# A helical minibinder against a bacterial LytTR family regulator

## The target surface

The binder covered a patch of strand, loop and helix on a bacterial LytTR family transcriptional regulator. The patch was largely nonpolar, with exposed backbone and a few polar side chains among its aliphatic and aromatic groups.

Target sequence: MNTKQPLIFTDCGKTCCLFPYDIIYVEADNIYSRIILTDQFIRIPYPIHLMQELLPDYFLRIHRSFLVNQNFITALYPTIILLSNGLRLPVPKKKYQWLKGCFESPIAGGGLKSGMPNVPARLS

Starting binder, a 67-residue minibinder: QSEEERKALRRQFRIMKRLYKKTHRIMVKRIQKARKSGASEGEISKLKNDLKDNEKHFAGIRKALLQ

Backbone model:
């Protein structure tokens, strides 16, 4: 799927237009998925493995239950990742080395970008 | 312009239709497996609600993308 085109979903009869770059992570809910955004989530009837096929390659399947937008990851530890919004998600032992390879060189300074889409004008 | 926008919407619809069909197949297989395992009628009914949810979701997608 091209990352420049929005995705359209419906949730409780409402049409939701989402850009993949605004999605923080997807959480499995049995055969449904919860799409986690900054201020809300939507629940859709697609299993997370199909969400993985739909979303761009910068979504990393860190866990059977989590598909995470790499641009929101600020730190990787052996058992957890830290997201720019302060959330912590578990990392299985078998996934740590693979995920560490995604960050072969620690993104010192450069990888600490805010996950917020529009930063307010500088305060100077 | 209008023609390019309509082409993009049809492409997105084809992608969502494929996703709907794959999801539908998964949900049908879950019902079949539950029946083989002797699941109660209440359990089967809950699984059938997932099929209905998927159908409603896709109907909304069709309306949004093809209108």
């Amino acid at each position: 799927m091209n990352t420049k085109q929005p995705l359209i979903f419906t949730d409780c009869g409402k049409t939701c237009c989402l850009f993949p770059y605004d999605i923080i992570y997807v959480e499995a809910d049995n055969i449904y998925s919860r799409i986690i955004l900054t201020d809300q989530f939507i629940r859709i009837p697609y299993p997370i493995h199909l969400m993985q096929e739909l979303l761009p390659d910068y979504f990393l399947r860190i866990h059977r239950s989590f598909l995470v937008n790499q641009n929101f990851i600020t730190a990787l530890y052996p058992t957890i990742i830290l997201l720019s919004n302060g959330l912590r998600l578990p990392v299985p032992k078998k996934k740590y080395q693979w995920l560490k390879g995604c960050f072969e060189s620690p993104i010192a300074g450069g990888g600490l970008k805010s996950g917020m889409p529009n930063v307010p004008a500088r305060l100077s | 312009q209008s023609e390019e926008e309509r082409k993009a919407l049809r492409r997105q619809f084809r992608i969502m239709k494929r996703l709907y069909k794959k999801t539908h197949r998964i949900m049908v297989k879950r019902i079949q497996k539950a029946r083989k395992s002797g699941a109660s009628e209440g359990e089967i009914s809950k699984l059938k609600n997932d099929l209905k949810d998927n159908e409603k979701h896709f109907a909304g997608i069709r309306k949004a993308l093809l209108q």

On the target, a strand carrying I8, F9 and T10 lay beside a loop carrying P45, Y46 and P47. Next to these were a helix bearing L50, E53 and L54, and a turn and strand bearing N30, I31 and Y32. The binder met this surface with two helices.

No experiment stands behind this account: all structures and all binding outcomes were computed. Each candidate carried one swap and was compared with the reference, the best design up to that point.

## Contacts around the rim of the patch

Introducing I61M into the binder's second helix was predicted to lower binding to the target. The isoleucine had packed against target I8 and F9, whereas the methionine only grazed I8 and T10. Farther along the helix, binder D50 lost its packing against target I31, and binder D53 its packing against target Y32. Both side chains are hydrophobic, so shape was the likely difference, with the compact, branched isoleucine fitting the strand better than a flexible chain. The starting design remained the reference.

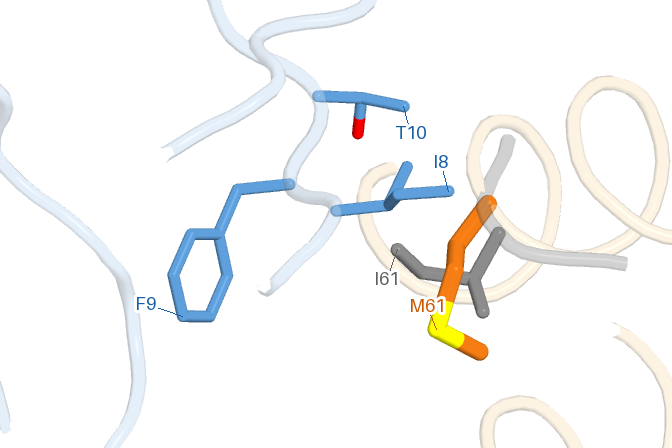
The I61M swap near target I8, F9 and T10, with the old side chain in gray, the new one in orange and the target's residues in blue. Each close-up shows one of several predicted models, with close polar atoms joined by dashes; only those that persist from model to model count as bonds in the text.

With Q12W, in the first helix, the complex was predicted to form far less readily. The glutamine had made a hydrogen bond to the backbone of target P6. The tryptophan candidate could not be placed reliably on the target, so it had no new contacts to examine. A large, rigid ring may have been hard to accommodate where a slender amide had approached the backbone. The swap was dropped.

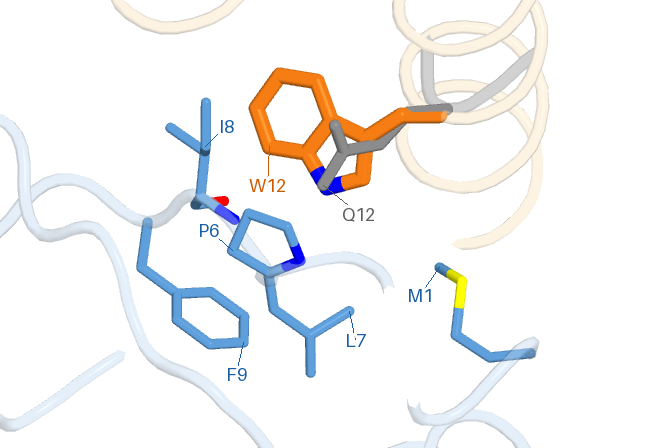
The Q12W candidate laid onto the earlier design's pose, with target M1, P6, L7, I8 and F9.

Under the R30Y swap, also in the first helix, the modelled interaction was strongly disfavoured. The arginine had lain against target I31, and with tyrosine no dependable binding arrangement emerged. Arginine can pack with its aliphatic stem while bending its charged tip toward water, which a stiff ring cannot imitate. That was a plausible cause, although one lost packing contact hardly explained so large an effect. Arginine was retained.

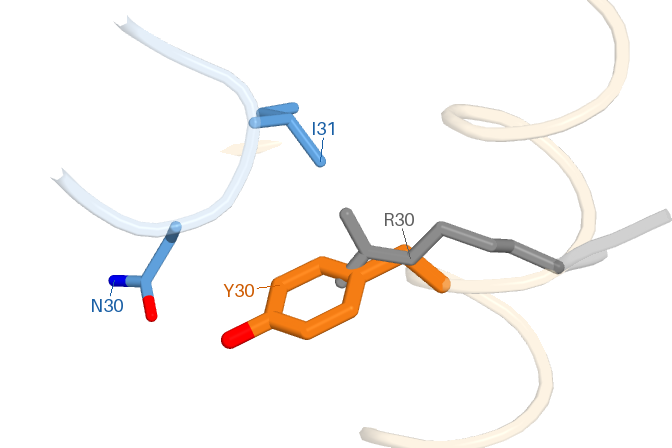
The R30Y swap beside target N30 and I31.

## The surface around target Y46

M16L greatly weakened the predicted affinity for the target. From the first helix, the methionine had packed against the rings of target F9 and Y46. The leucine packed against target L54 instead, and a new hydrogen bond from binder Q12 to the backbone of target I8 did not make up the difference. Methionine is long and unbranched, and its polarizable sulfur sits well against aromatic rings. The shorter, forked leucine apparently could not reach them in the same way, and the reference was unchanged.

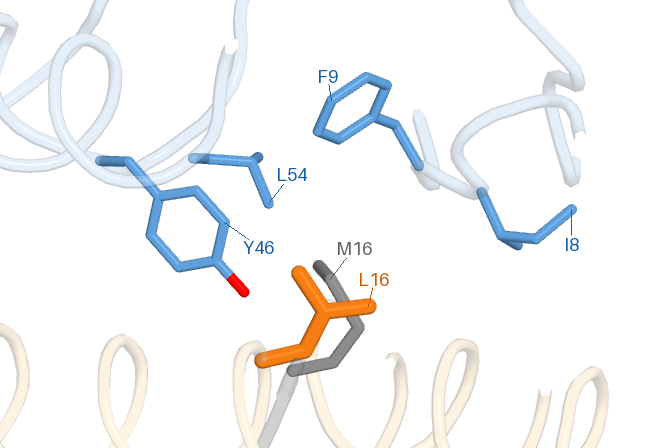
The M16L swap among target I8, F9, Y46 and L54.

H57N, in the second helix, was predicted to make a far looser binder. The histidine had packed against target F9, T10, P45 and Y46, and had made hydrogen bonds with T10 and Y46. With asparagine, the position of the binder became uncertain. Asparagine can mimic some of histidine's hydrogen bonding but lacks its ring, which suggested that polar groups alone were not enough here. It was not kept.

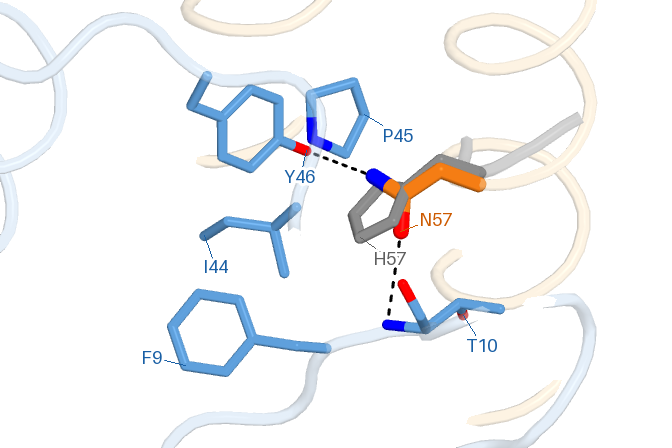
The H57N swap with target F9, T10, I44, P45 and Y46.

The binder with H57V was likewise expected to bind far less avidly than the reference. This candidate also lacked a trustworthy pose, so none of the histidine's contacts could be confirmed for valine. Valine is nonpolar, but it is short and a relatively poor helix former. Taken with the asparagine result, this implied that a small side chain of either character left the site underfilled. Histidine stayed in place.

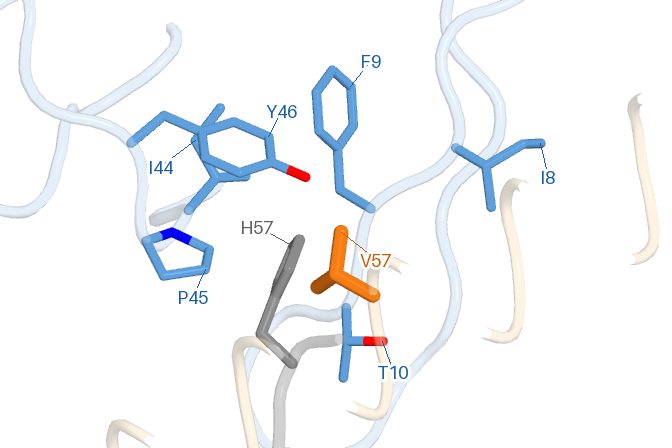
The H57V swap with target I8, F9, T10, I44, P45 and Y46.

Introducing L19E into the first helix sharply lowered predicted binding. The leucine had rested on target Y46 and L50, bridging the loop and the helix, and the glutamate candidate found no convincing placement. Burying a carboxylate against nonpolar groups costs it its water, and the nearby target E53 may have added repulsion. Leucine was retained.

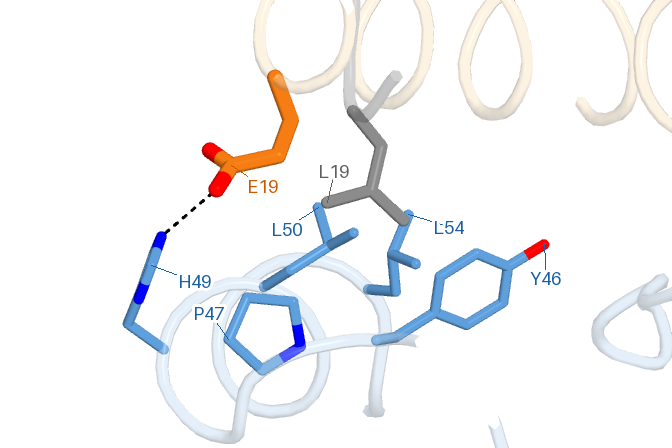
The L19E swap near target Y46, P47, H49, L50 and L54.

With N54L, in the binder's second helix, the complex was predicted to form more readily. The asparagine had made only glancing contact with target P45 and Y46, while the leucine packed against both. Binder I26 also came to rest on target I31, as binder D50 lost contact with it. Proline and tyrosine rings offer broad nonpolar faces, which leucine probably covered better than a small amide, and leucine also favours helices. This candidate became the reference.

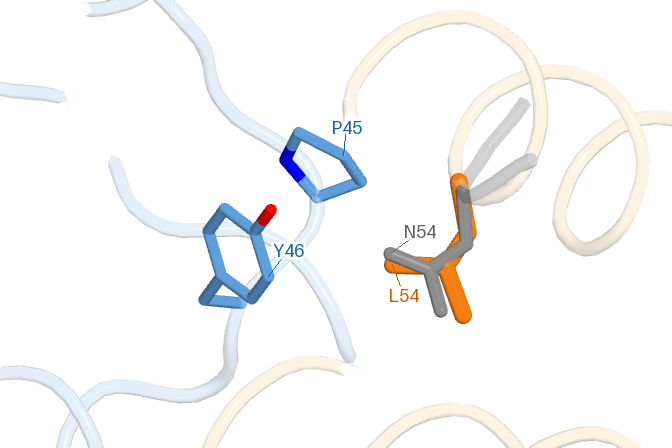
The N54L swap against target P45 and Y46.

Under the H57T swap, made on this new reference, the computed interaction was disfavoured. Of the histidine's partners, threonine kept only target P45, and the hydrogen bonds to T10 and Y46 disappeared. Binder A64 gained contact with target T15, while binder M16 lost contact with target L54. Once again, a short side chain seemed unable to span the site. The penalty was milder than for asparagine or valine, but the reference had changed, so the three were not directly comparable. Threonine was not adopted.

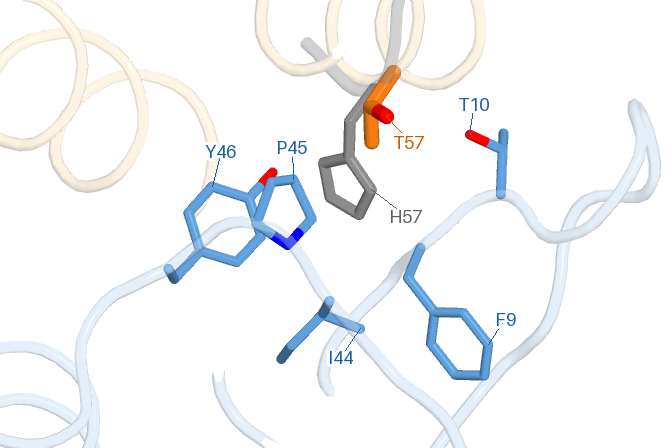
The H57T swap with target F9, T10, I44, P45 and Y46.

## The target's N-terminal strand and neighbouring loops

A8G, early in the first helix, left the predicted affinity about as it was. The alanine's methyl group had packed against target Q5, and glycine made no lasting contact. This peripheral contact appeared to contribute little. The reference kept its alanine.

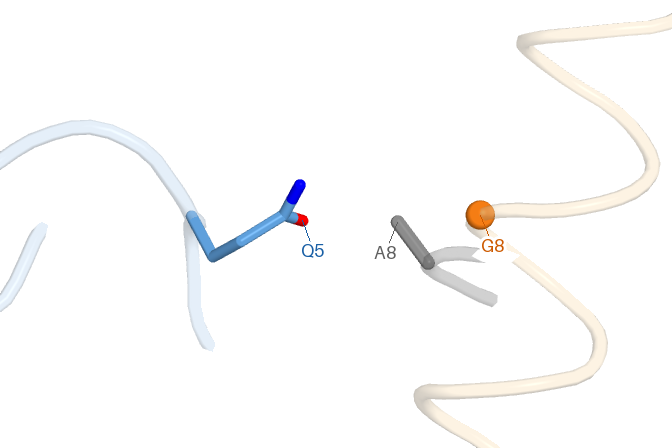
The A8G swap beside target Q5.

H57F was predicted to make the binder tighter than the reference. Phenylalanine kept the packing against target F9, P45 and Y46 and added I44, while giving up contact with T10 and all of the histidine's hydrogen bonds. In the first helix, binder M16 gained a backbone hydrogen bond to target Y46, binder Y20 packed against the same tyrosine, and binder R30 formed a hydrogen bond to target N30.

Across the variants at position 57, the simplest reading was that the site rewarded a flat ring large enough to fill it. The histidine's hydrogen bonds proved dispensable, and a nonpolar ring presumably suited the hydrophobic surroundings better. The candidate, carrying N54L and H57F, became the reference.

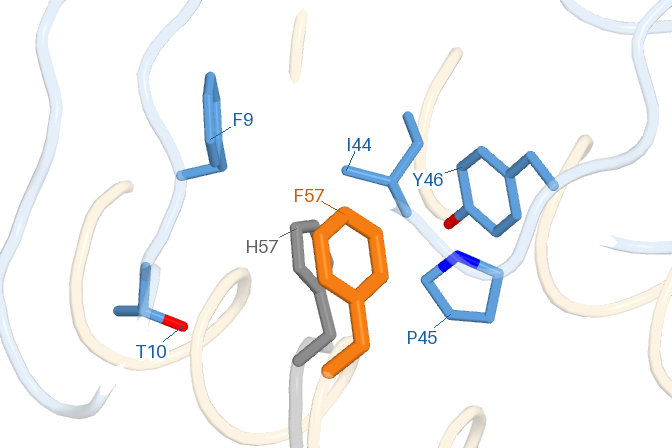
The H57F swap among target F9, T10, I44, P45 and Y46.

The binder with G60D was expected to bind about as avidly as the reference. In the second helix, the glycine had only brushed target T10, and the aspartate packed against it. Binder M16 gained contact with target F9, but binder F57 lost it, and binder Q12 lost its hydrogen bond to the backbone of target P6. The gains and losses may have offset one another, and the swap was not carried forward.

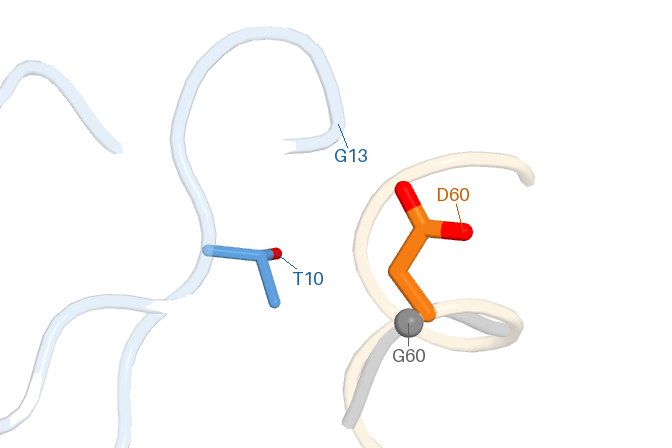
The G60D swap near target T10 and G13.

Introducing R30Y, this time alongside N54L and H57F, was again predicted to lower binding severely. The arginine now both packed against target I31 and hydrogen-bonded to target N30, and the tyrosine candidate once more had no reliable pose. Because the same swap had failed before that hydrogen bond appeared, a poor fit of the ring or the loss of charge was the likelier common cause. The reference stood.

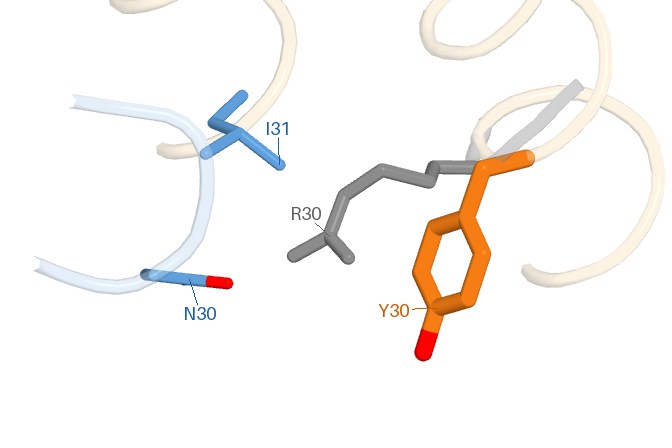
The R30Y candidate laid onto the earlier design's pose, with target N30 and I31.

With I61N, the complex was predicted to form less readily. The asparagine still packed against target F9, as the isoleucine did in this reference, but binder Y20 lost its contact with target Y46. The local contacts alone did not explain the decline. An amide is probably a poorer partner for a phenyl ring, and together with I61M the result pointed to a need for both nonpolar character and the right shape. Isoleucine was retained.

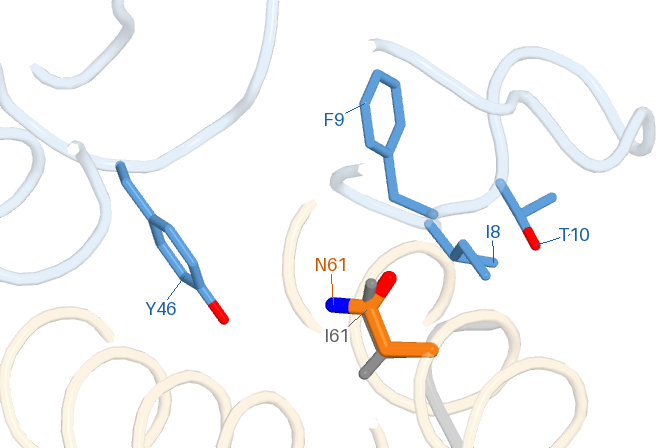
The I61N swap with target I8, F9, T10 and Y46.

Under the A64V swap, near the end of the second helix, the modelled interaction was essentially unaffected. The alanine had just reached target I8 and T15, whereas valine packed against I8 and F9. Any benefit from the added contact may have been cancelled by valine's weaker preference for helices. The swap was set aside.

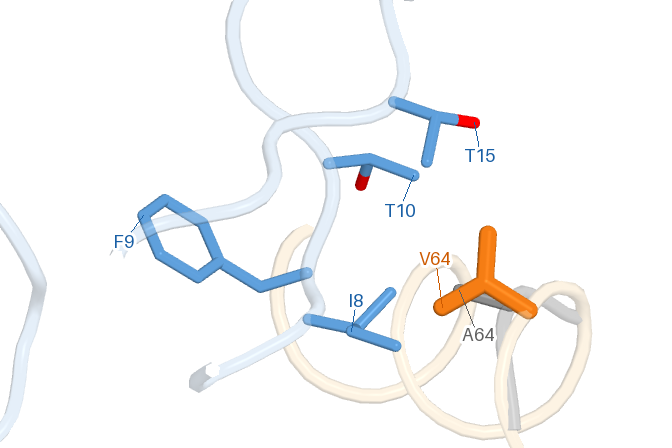
The A64V swap near target I8, F9, T10 and T15.

K56R left the computed affinity much as it was. Neither lysine nor arginine at this second-helix position made persistent contact with the target, and the positive charge was conserved. Binder R30 lost its hydrogen bond to target N30 without evident cost, suggesting that this bond mattered little. Lysine stayed.

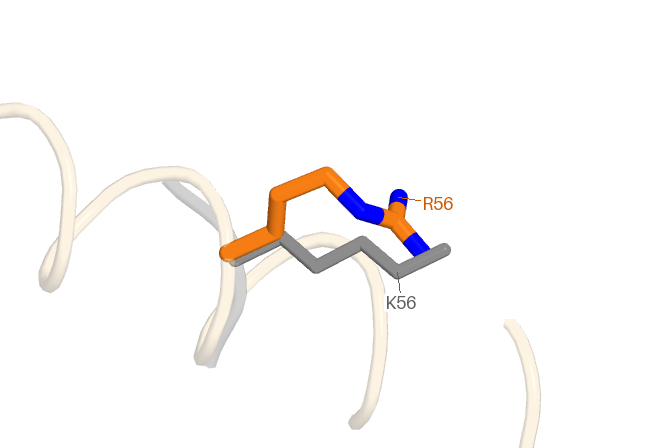
The K56R swap, with no target residue close enough to be drawn.

## The assembled interface

The best design carried N54L and H57F. It was predicted to bind far better than the starting design, and its interface was modelled with confidence.

Final binder: QSEEERKALRRQFRIMKRLYKKTHRIMVKRIQKARKSGASEGEISKLKNDLKDLEKFFAGIRKALLQ

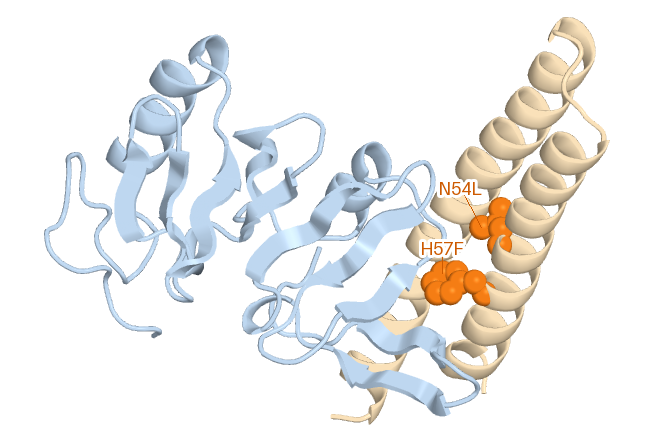
The whole final complex, with the target in pale blue, the binder in pale orange and the side chains that differ from the start as orange spheres.

## What this target wants from a binder

The predictions favoured close nonpolar packing around target F9, P45 and Y46 from both helices. On the binder, this meant an aromatic ring at position 57, with phenylalanine the best tested, and leucine at 54 against P45 and Y46. It also meant a long, flexible methionine at 16, leucine at 19 against target Y46 and L50, and a branched, hydrophobic isoleucine at 61 against target F9.

At the rim, the predictions favoured keeping slender polar side chains: binder Q12 near the target backbone and binder R30 over target I31. The best design also had salt bridges from binder R18 and K22 to target E53, and hydrogen bonds from binder D50 and D53 to target Y32, but no swap tested these directly. Binder positions 8, 56, 60 and 64 each tolerated the one swap tried, without predicted gain.

The changes to avoid, by these predictions, were short side chains at 57, a negative charge at 19, leucine at 16, methionine or asparagine at 61, and bulky rings at 12 or 30.